# Side-chain swaps in a minibinder against acylphosphatase

The target is an acylphosphatase from a Planctomycetaceae bacterium.

Target sequence: MRSIPSMCEPELNSLAREVSYFGHVQGVGFRWTTSRIARRHDVVGNVRNEPDGTVTLRVQGPSAVVQAFLDEIASTMSGYITRVETKGIAFQDDLAGFRIIR

Starting binder: QSFIGKYEQYEEGKISMADLRKFLVEHGLKSAPLLLKYKKEIEEMSDESFKELALNRYDDLKQKAKRLQ

Predicted starting complex, target first:
Amino acid sequence: MRSIPSMCEPELNSLAREVSYFGHVQGVGFRWTTSRIARRHDVVGNVRNEPDGTVTLRVQGPSAVVQAFLDEIASTMSGYITRVETKGIAFQDDLAGFRIIR
Amino acid sequence: QSFIGKYEQYEEGKISMADLRKFLVEHGLKSAPLLLKYKKEIEEMSDESFKELALNRYDDLKQKAKRLQ
Repeated sequence: MRSIPSMCEPELNSLAREVSYFGHVQGVGFRWTTSRIARRHDVVGNVRNEPDGTVTLRVQGPSAVVQAFLDEIASTMSGYITRVETKGIAFQDDLAGFRIIR
Repeated sequence: QSFIGKYEQYEEGKISMADLRKFLVEHGLKSAPLLLKYKKEIEEMSDESFKELALNRYDDLKQKAKRLQ
């Protein structure tokens, strides 16, 4: 008999998302503000400006926590965001902390 | 006089970090209204934290300027 030593998938309530923010979102402090919000949530990932003028957020963690984090971004940035696109992404084991990149 | 120019003077050693922080707090937040709510924290944060914020702000503005070329 062989025990299963492999780690199961992360918690069933975990999720990973890529979120694209459209609007007046670059040059206004969006990335820095997002990173400050992330410090108050148990999430990892990154945020970057894109050449097309959008901001891309990649975030993962417990699903309720990720949702609360995304809700706070939406509330904080609502005057700047005109459209949001969200897609699921593969969970990344090598992420640590939350970073501004690019 | 822009934050881009002021940051470059700081990197060149022509002004101090304290001068750059004062400039950001007094003049440079108008173009970054999201940062305005953190004005007191920006005034009081450690030099290491301010250096990171200033670099990120500079990078944000340079990327915007490059995109609009």

All structures and binding outcomes here are computed predictions, not experimental measurements.

## Mutant 1

M45L + L53N ranks far lower than the starting design, and no reliable complex is predicted. Originally, binder Leu53 in helix 4 rests against target Trp32, which Met45 in a loop only grazes. A polar asparagine probably suits that aromatic ring poorly, though either swap could be responsible.

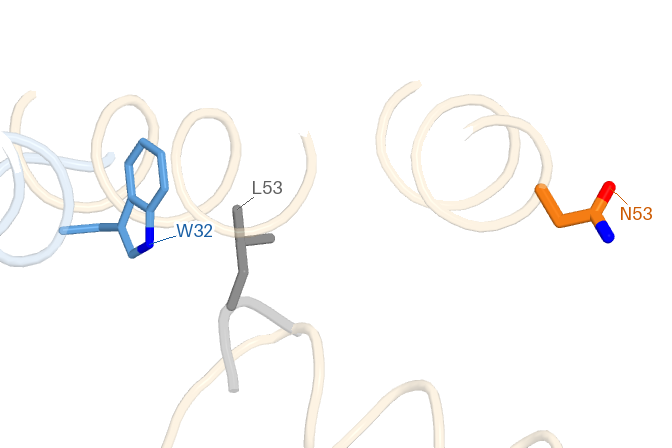
L53N near target Trp32, overlaid on the earlier pose, with the old side chain gray, the new one orange and target residues blue. In every panel, a dashed line is a polar contact in that particular model; only those that persist from model to model count as bonds in the text.

## Mutant 2

L35R + R57K + D60E + K64P is a large predicted loss, also without a dependable pose. The swaps replace binder Leu35, which lies against target Gly29 and Trp32, and Arg57 and Asp60, which hydrogen-bond to the target's Gly27 backbone. Proline may also distort helix 4.

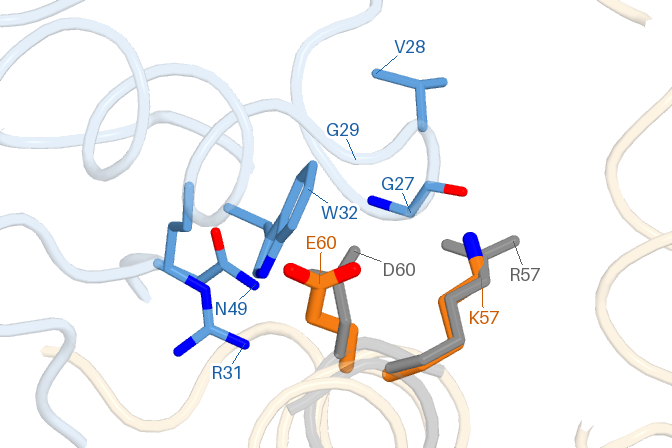
D60E and R57K overlaid on the earlier pose, near target Gly27, Arg31 and Asn49.

## Mutant 3

N56D ranks higher and becomes the running best. Binder residue 56 keeps its contact with target Ile100 and adds a salt bridge and a backbone hydrogen bond with target Arg31, while binder Asp60 gives up its own bridge to that arginine. Aspartate likely helps by supplying a complementary charge without extra bulk.

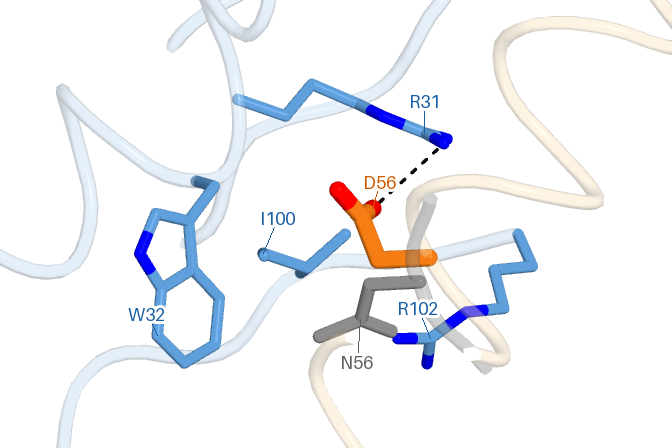
N56D with target Arg31, Trp32, Ile100 and Arg102.

## Mutant 4

L61F + K64E ranks far lower. In helix 4, binder Phe61 only brushes target Gly27, as leucine did, and Glu64 meets target Gln26 more fully than lysine did. These contacts do not explain the loss.

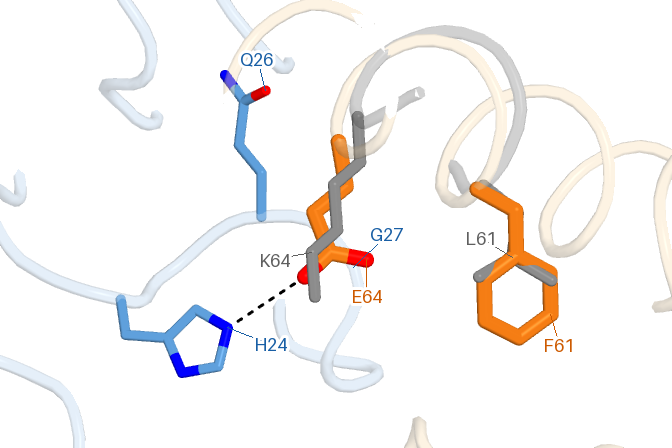
K64E and L61F with target His24, Gln26 and Gly27.

## Mutant 5

L34Y + L55A + D56S + L61K brings a large predicted loss. In helix 3, binder Tyr34 hydrogen-bonds to target Thr33 but loses the Phe30 contact that leucine made in a largely nonpolar patch. Binder Ser56 forfeits the bridge to target Arg31, and Ala55 no longer reaches target Arg102. Any of these could contribute.

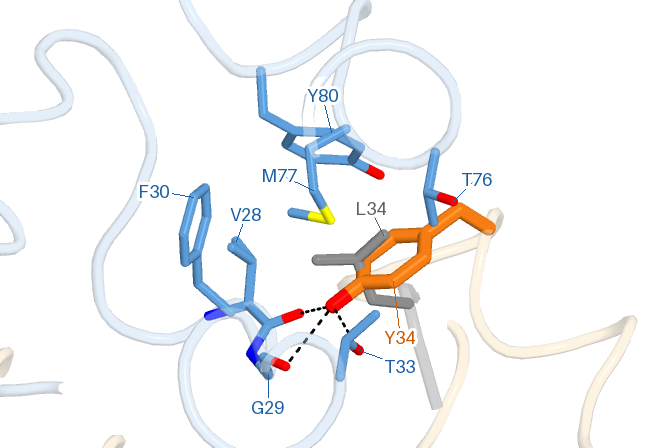
L34Y with target Val28, Phe30, Thr33, Met77 and Tyr80.

## Mutant 6

E52M + D56L falls far below the running best. Binder Leu56 leans on target Trp32 and Ile100 but cannot pair with Arg31, and Met52 loses a faint contact with target Arg102. Binder Asp59 and Asp60 pick up bridges to these arginines, which apparently do not compensate.

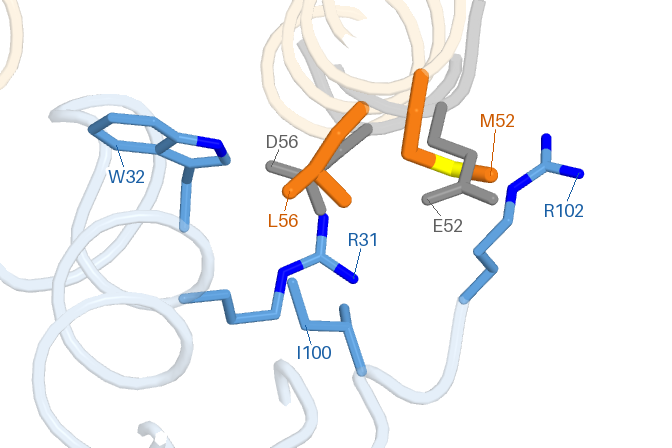
D56L and E52M with target Arg31, Trp32, Ile100 and Arg102.

## Mutant 7

D60N alone produces a large predicted loss. Binder Asn60 hydrogen-bonds to target Arg31 and Asn49 but loses aspartate's hold on Gly27, including the backbone bond. The two side chains are similar in size, so this target loop probably favors a charged hydrogen-bond acceptor.

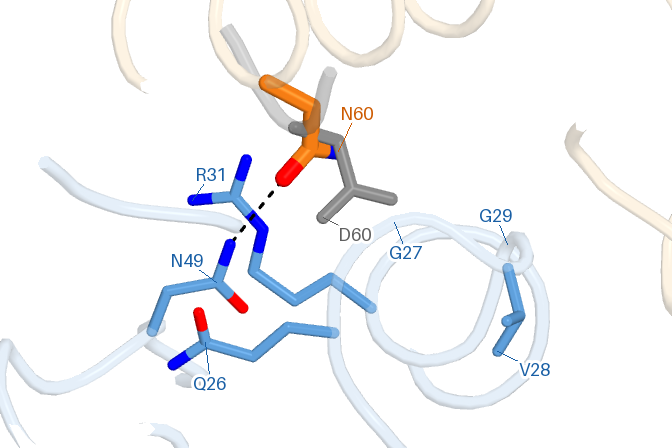
D60N with target Gly27, Arg31 and Asn49.

## Mutant 8

H27Q + S49E + L55E + K64Y is a predicted gain, and all four swaps carry forward. Binder Glu49 forms salt bridges with target Arg36 and Arg39, where serine made no lasting contact. Binder Tyr64 lies across target His24, Gln26 and Gly27, and Asp60 adds backbone bonds to target Val28 and Gly29.

Binder Gln27 stays off the interface, and Glu55 touches target Arg102 less than leucine did. The new charge pairing and aromatic surface are plausible causes, but neither is isolated.

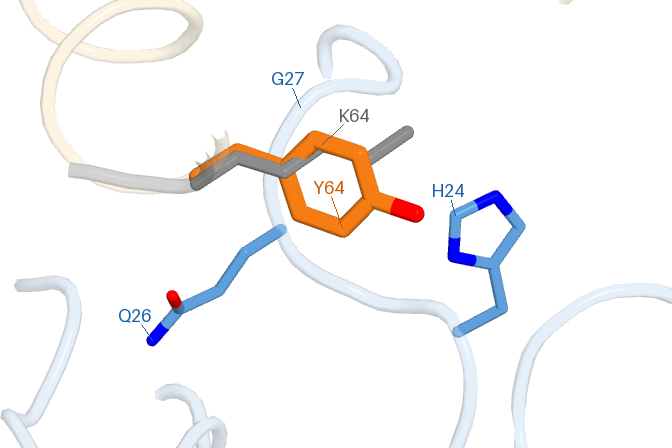
K64Y with target His24, Gln26 and Gly27.

## Mutant 9

D56Y ranks far lower. The binder's new ring spreads over target Gly29, Arg31, Trp32 and Ile100, but its position no longer supplies a salt bridge. Binder Asp60 pairs with Arg31 and releases the target's Val28 and Gly29 backbone. This suggests that Asp56 also helps by leaving Asp60 free to engage the loop.

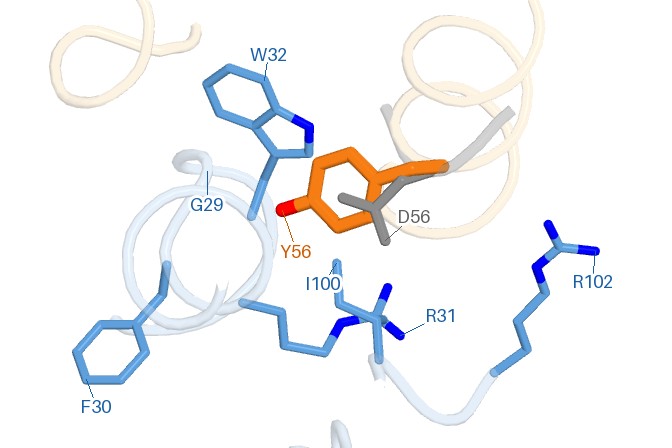
D56Y with target Gly29, Arg31, Trp32 and Ile100.

## Mutant 10

With D59E + L61Y, the predicted loss is large. Binder Asp59 bridges to target Arg31 and rests against Arg102, whereas Glu59 only skims both. Binder Tyr61 remains marginal at target Gly27. The longer acid may misplace its charge, although the tyrosine could also be costly.

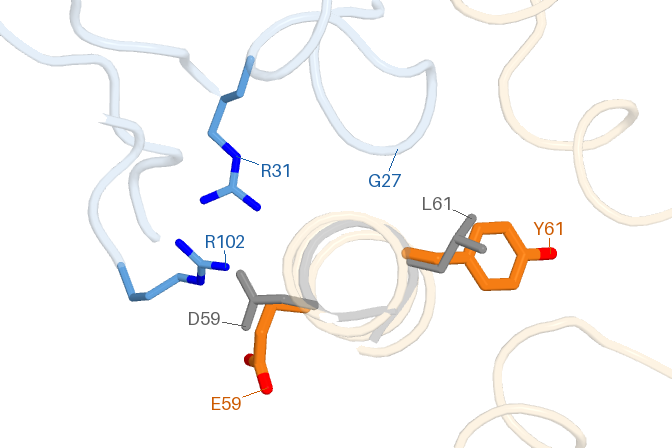
D59E and L61Y with target Gly27, Arg31 and Arg102.

## Mutant 11

P33Y + L34W + E52W + E55W ranks far lower. Binder Trp34 loses leucine's contacts with target Phe30, Met77 and Tyr80, perhaps because it is too bulky, and Tyr33 makes no stable contact. Binder Trp52 and Trp55 reach target Ile100 and Arg102, respectively, but Glu49 loses its bridge to target Arg36.

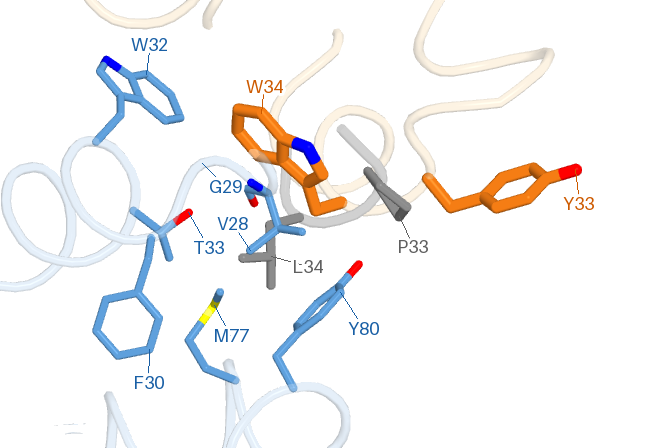
L34W and P33Y with target Val28, Phe30, Trp32, Met77 and Tyr80.

## Mutant 12

K37Q + R67M ranks higher and becomes the running best. Binder Met67 keeps arginine's contact with target Gly53, Gln37 in helix 3 stays peripheral near target Thr33 and Thr76, and Tyr64 gains a hydrogen bond to target His24. Removing positive charge may suit this arginine-rich target face, but the swaps' separate effects are unknown.

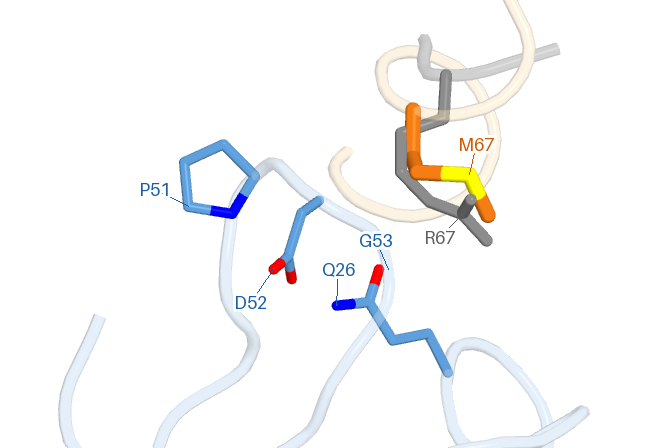
R67M with target Gln26, Pro51, Asp52 and Gly53.

## Mutant 13

A32N + L53E + D56N + Y64I gives a large predicted loss and no trustworthy pose. The binder puts a charge where Leu53 met target Trp32, neutralizes a partner of target Arg31 and removes the ring beside target His24. Reverting to Asn56 undoes an earlier gain, but the starting design docks with it, so the other swaps probably contribute.

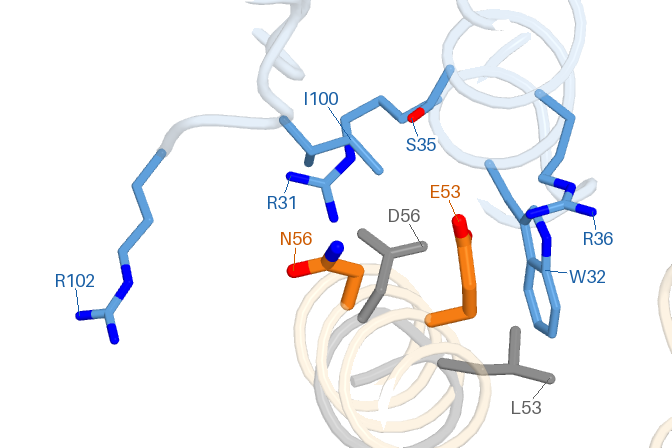
D56N and L53E with target Arg31, Trp32, Arg36 and Ile100.

## Mutant 14

A32E + D60E ranks far lower. Binder Glu60 still bonds to target Gly27 and Asn49 but loses the Val28 and Gly29 backbone, while binder Arg57 and Asp59 lose their bonds to target Gly27 and Arg31. The extra methylene may fit the loop badly, though binder Glu32, which grazes it, could share the blame.

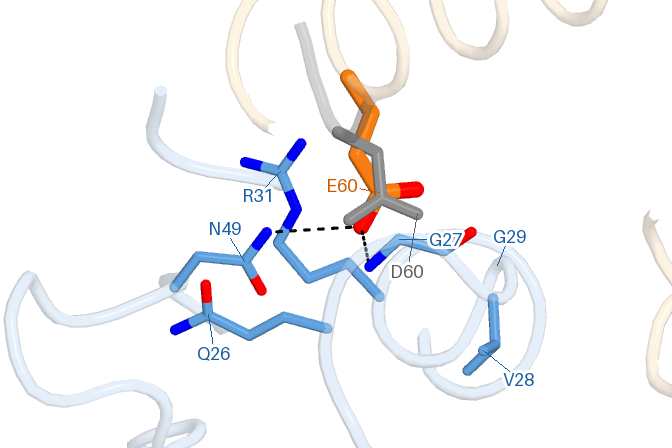
D60E with target Gly27, Val28, Gly29, Arg31 and Asn49.

## Mutant 15

E55D ranks about level with the running best and is not kept. Shortening this binder acid removes only a faint contact with target Arg102, which appears to matter little.

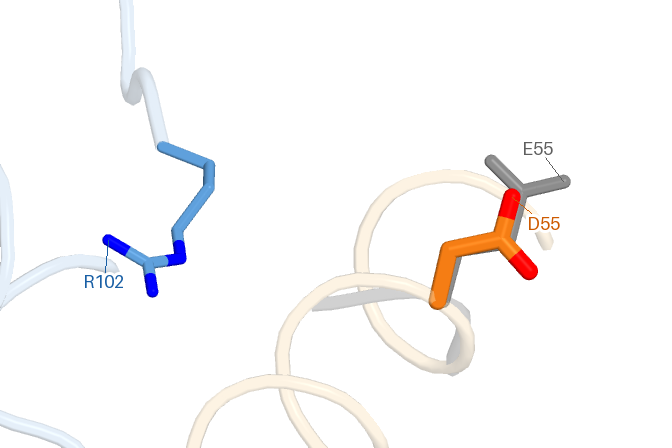
E55D with target Arg102.

## Mutant 16

L35F + E49L + Y64F + M67Q is a large predicted loss. Binder Leu49 cannot bridge to target Arg36 and Arg39, and Phe64 keeps tyrosine's nonpolar contacts but lacks the hydroxyl for target His24. Binder Phe35 retains leucine's partners, and Gln67 bonds to the target's Gly53 backbone. The lost polar interactions are a likely cause.

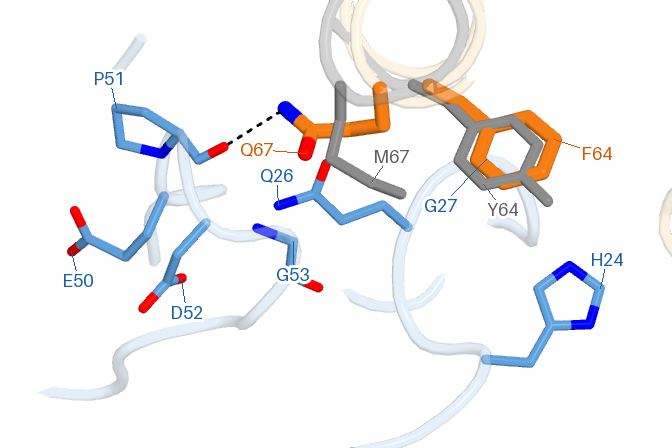
Y64F and M67Q with target His24, Gln26, Gly27 and Gly53.

## Mutant 17

A32V + L35N + D56Y + D59Y ranks far lower, with no credible docked structure. Both binder aspartates that pair with target Arg31 are gone, and a polar residue replaces binder Leu35 beside target Trp32. D56Y is already a large predicted loss by itself.

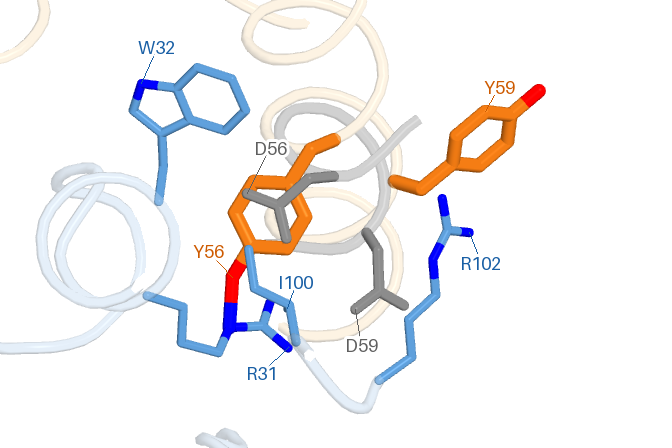
D56Y and D59Y with target Arg31, Trp32, Ile100 and Arg102.

## Mutant 18

S31T + L35Q + Y38R + D59S ranks lower. Binder Thr31, Gln35 and Arg38 make no lasting target contact, giving up Leu35's hold on target Gly29 and Trp32 and Tyr38's on target Arg36. Binder Ser59 still hydrogen-bonds to target Arg31 and touches Arg102, which may soften the loss of its salt bridge.

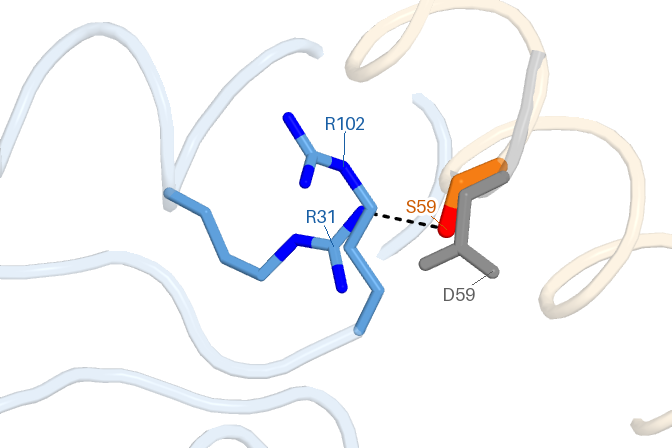
D59S with target Arg31 and Arg102.

## Mutant 19

L53M leaves the ranking essentially unchanged, and the running best stands. Binder Met53 sits against target Trp32 as leucine does, suggesting that another nonpolar side chain of similar size can serve here.

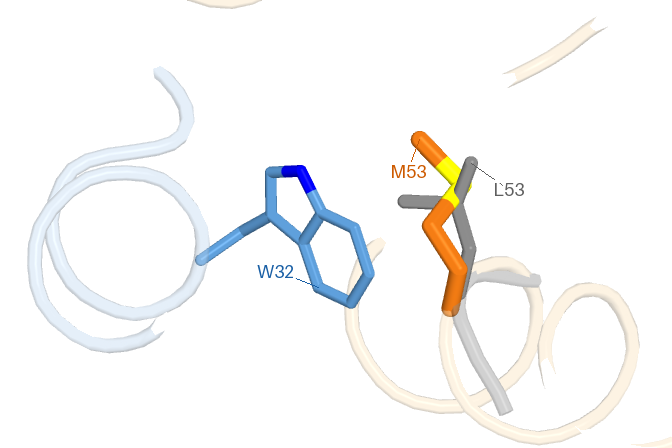
L53M with target Trp32.

## The best design

Mutant 12 is the best overall, carrying H27Q + K37Q + S49E + L55E + N56D + K64Y + R67M. It ranks far higher than the start, and its interface is predicted with confidence.

Final binder: QSFIGKYEQYEEGKISMADLRKFLVEQGLKSAPLLLQYKKEIEEMSDEEFKELAEDRYDDLKQYAKMLQ

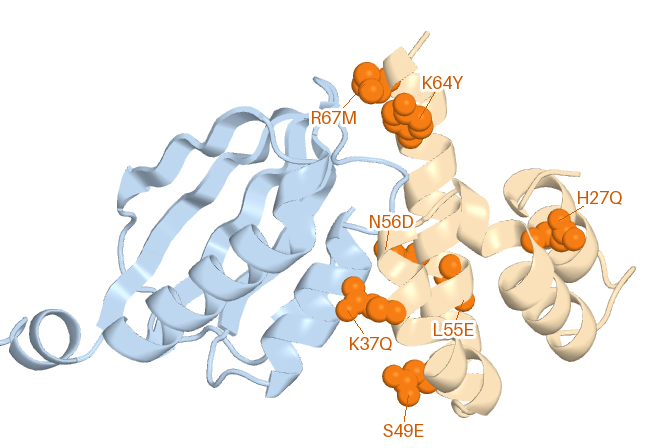
The final complex, with the target pale blue, the binder pale orange and side chains that differ from the start as orange spheres.

## What the predictions favor

The predictions favor short acids along binder helix 4. Asp56 and Asp59 pair with target Arg31, while Asp60 engages target Asn49 and the backbone from Gly27 to Gly29. Single swaps support Asp56 and Asp60 most directly. Binder Arg57 and Gln63 add hydrogen bonds to target Gly27 and Asn49, respectively. Binder Glu49 pairs with target Arg36 and Arg39, and Glu41 also with Arg36.

The nonpolar contacts appear to suit medium-sized side chains: binder Leu34 against target Val28, Phe30, Met77 and Tyr80, and binder Leu35 and leucine or methionine at 53 against target Trp32. Binder Tyr64 offers a ring and a hydroxyl near target His24, with Met67 against target Gly53, though both enter only in combined mutants.

The clearest swaps to avoid are tyrosine at binder position 56 and asparagine at 60. Combined mutants also argue, less firmly, against glutamate at 59 or 60, large rings at 34, polar residues at 35 or 53, and replacing Leu61. Across these predictions, added bulk does not make up for losing a well-placed charge.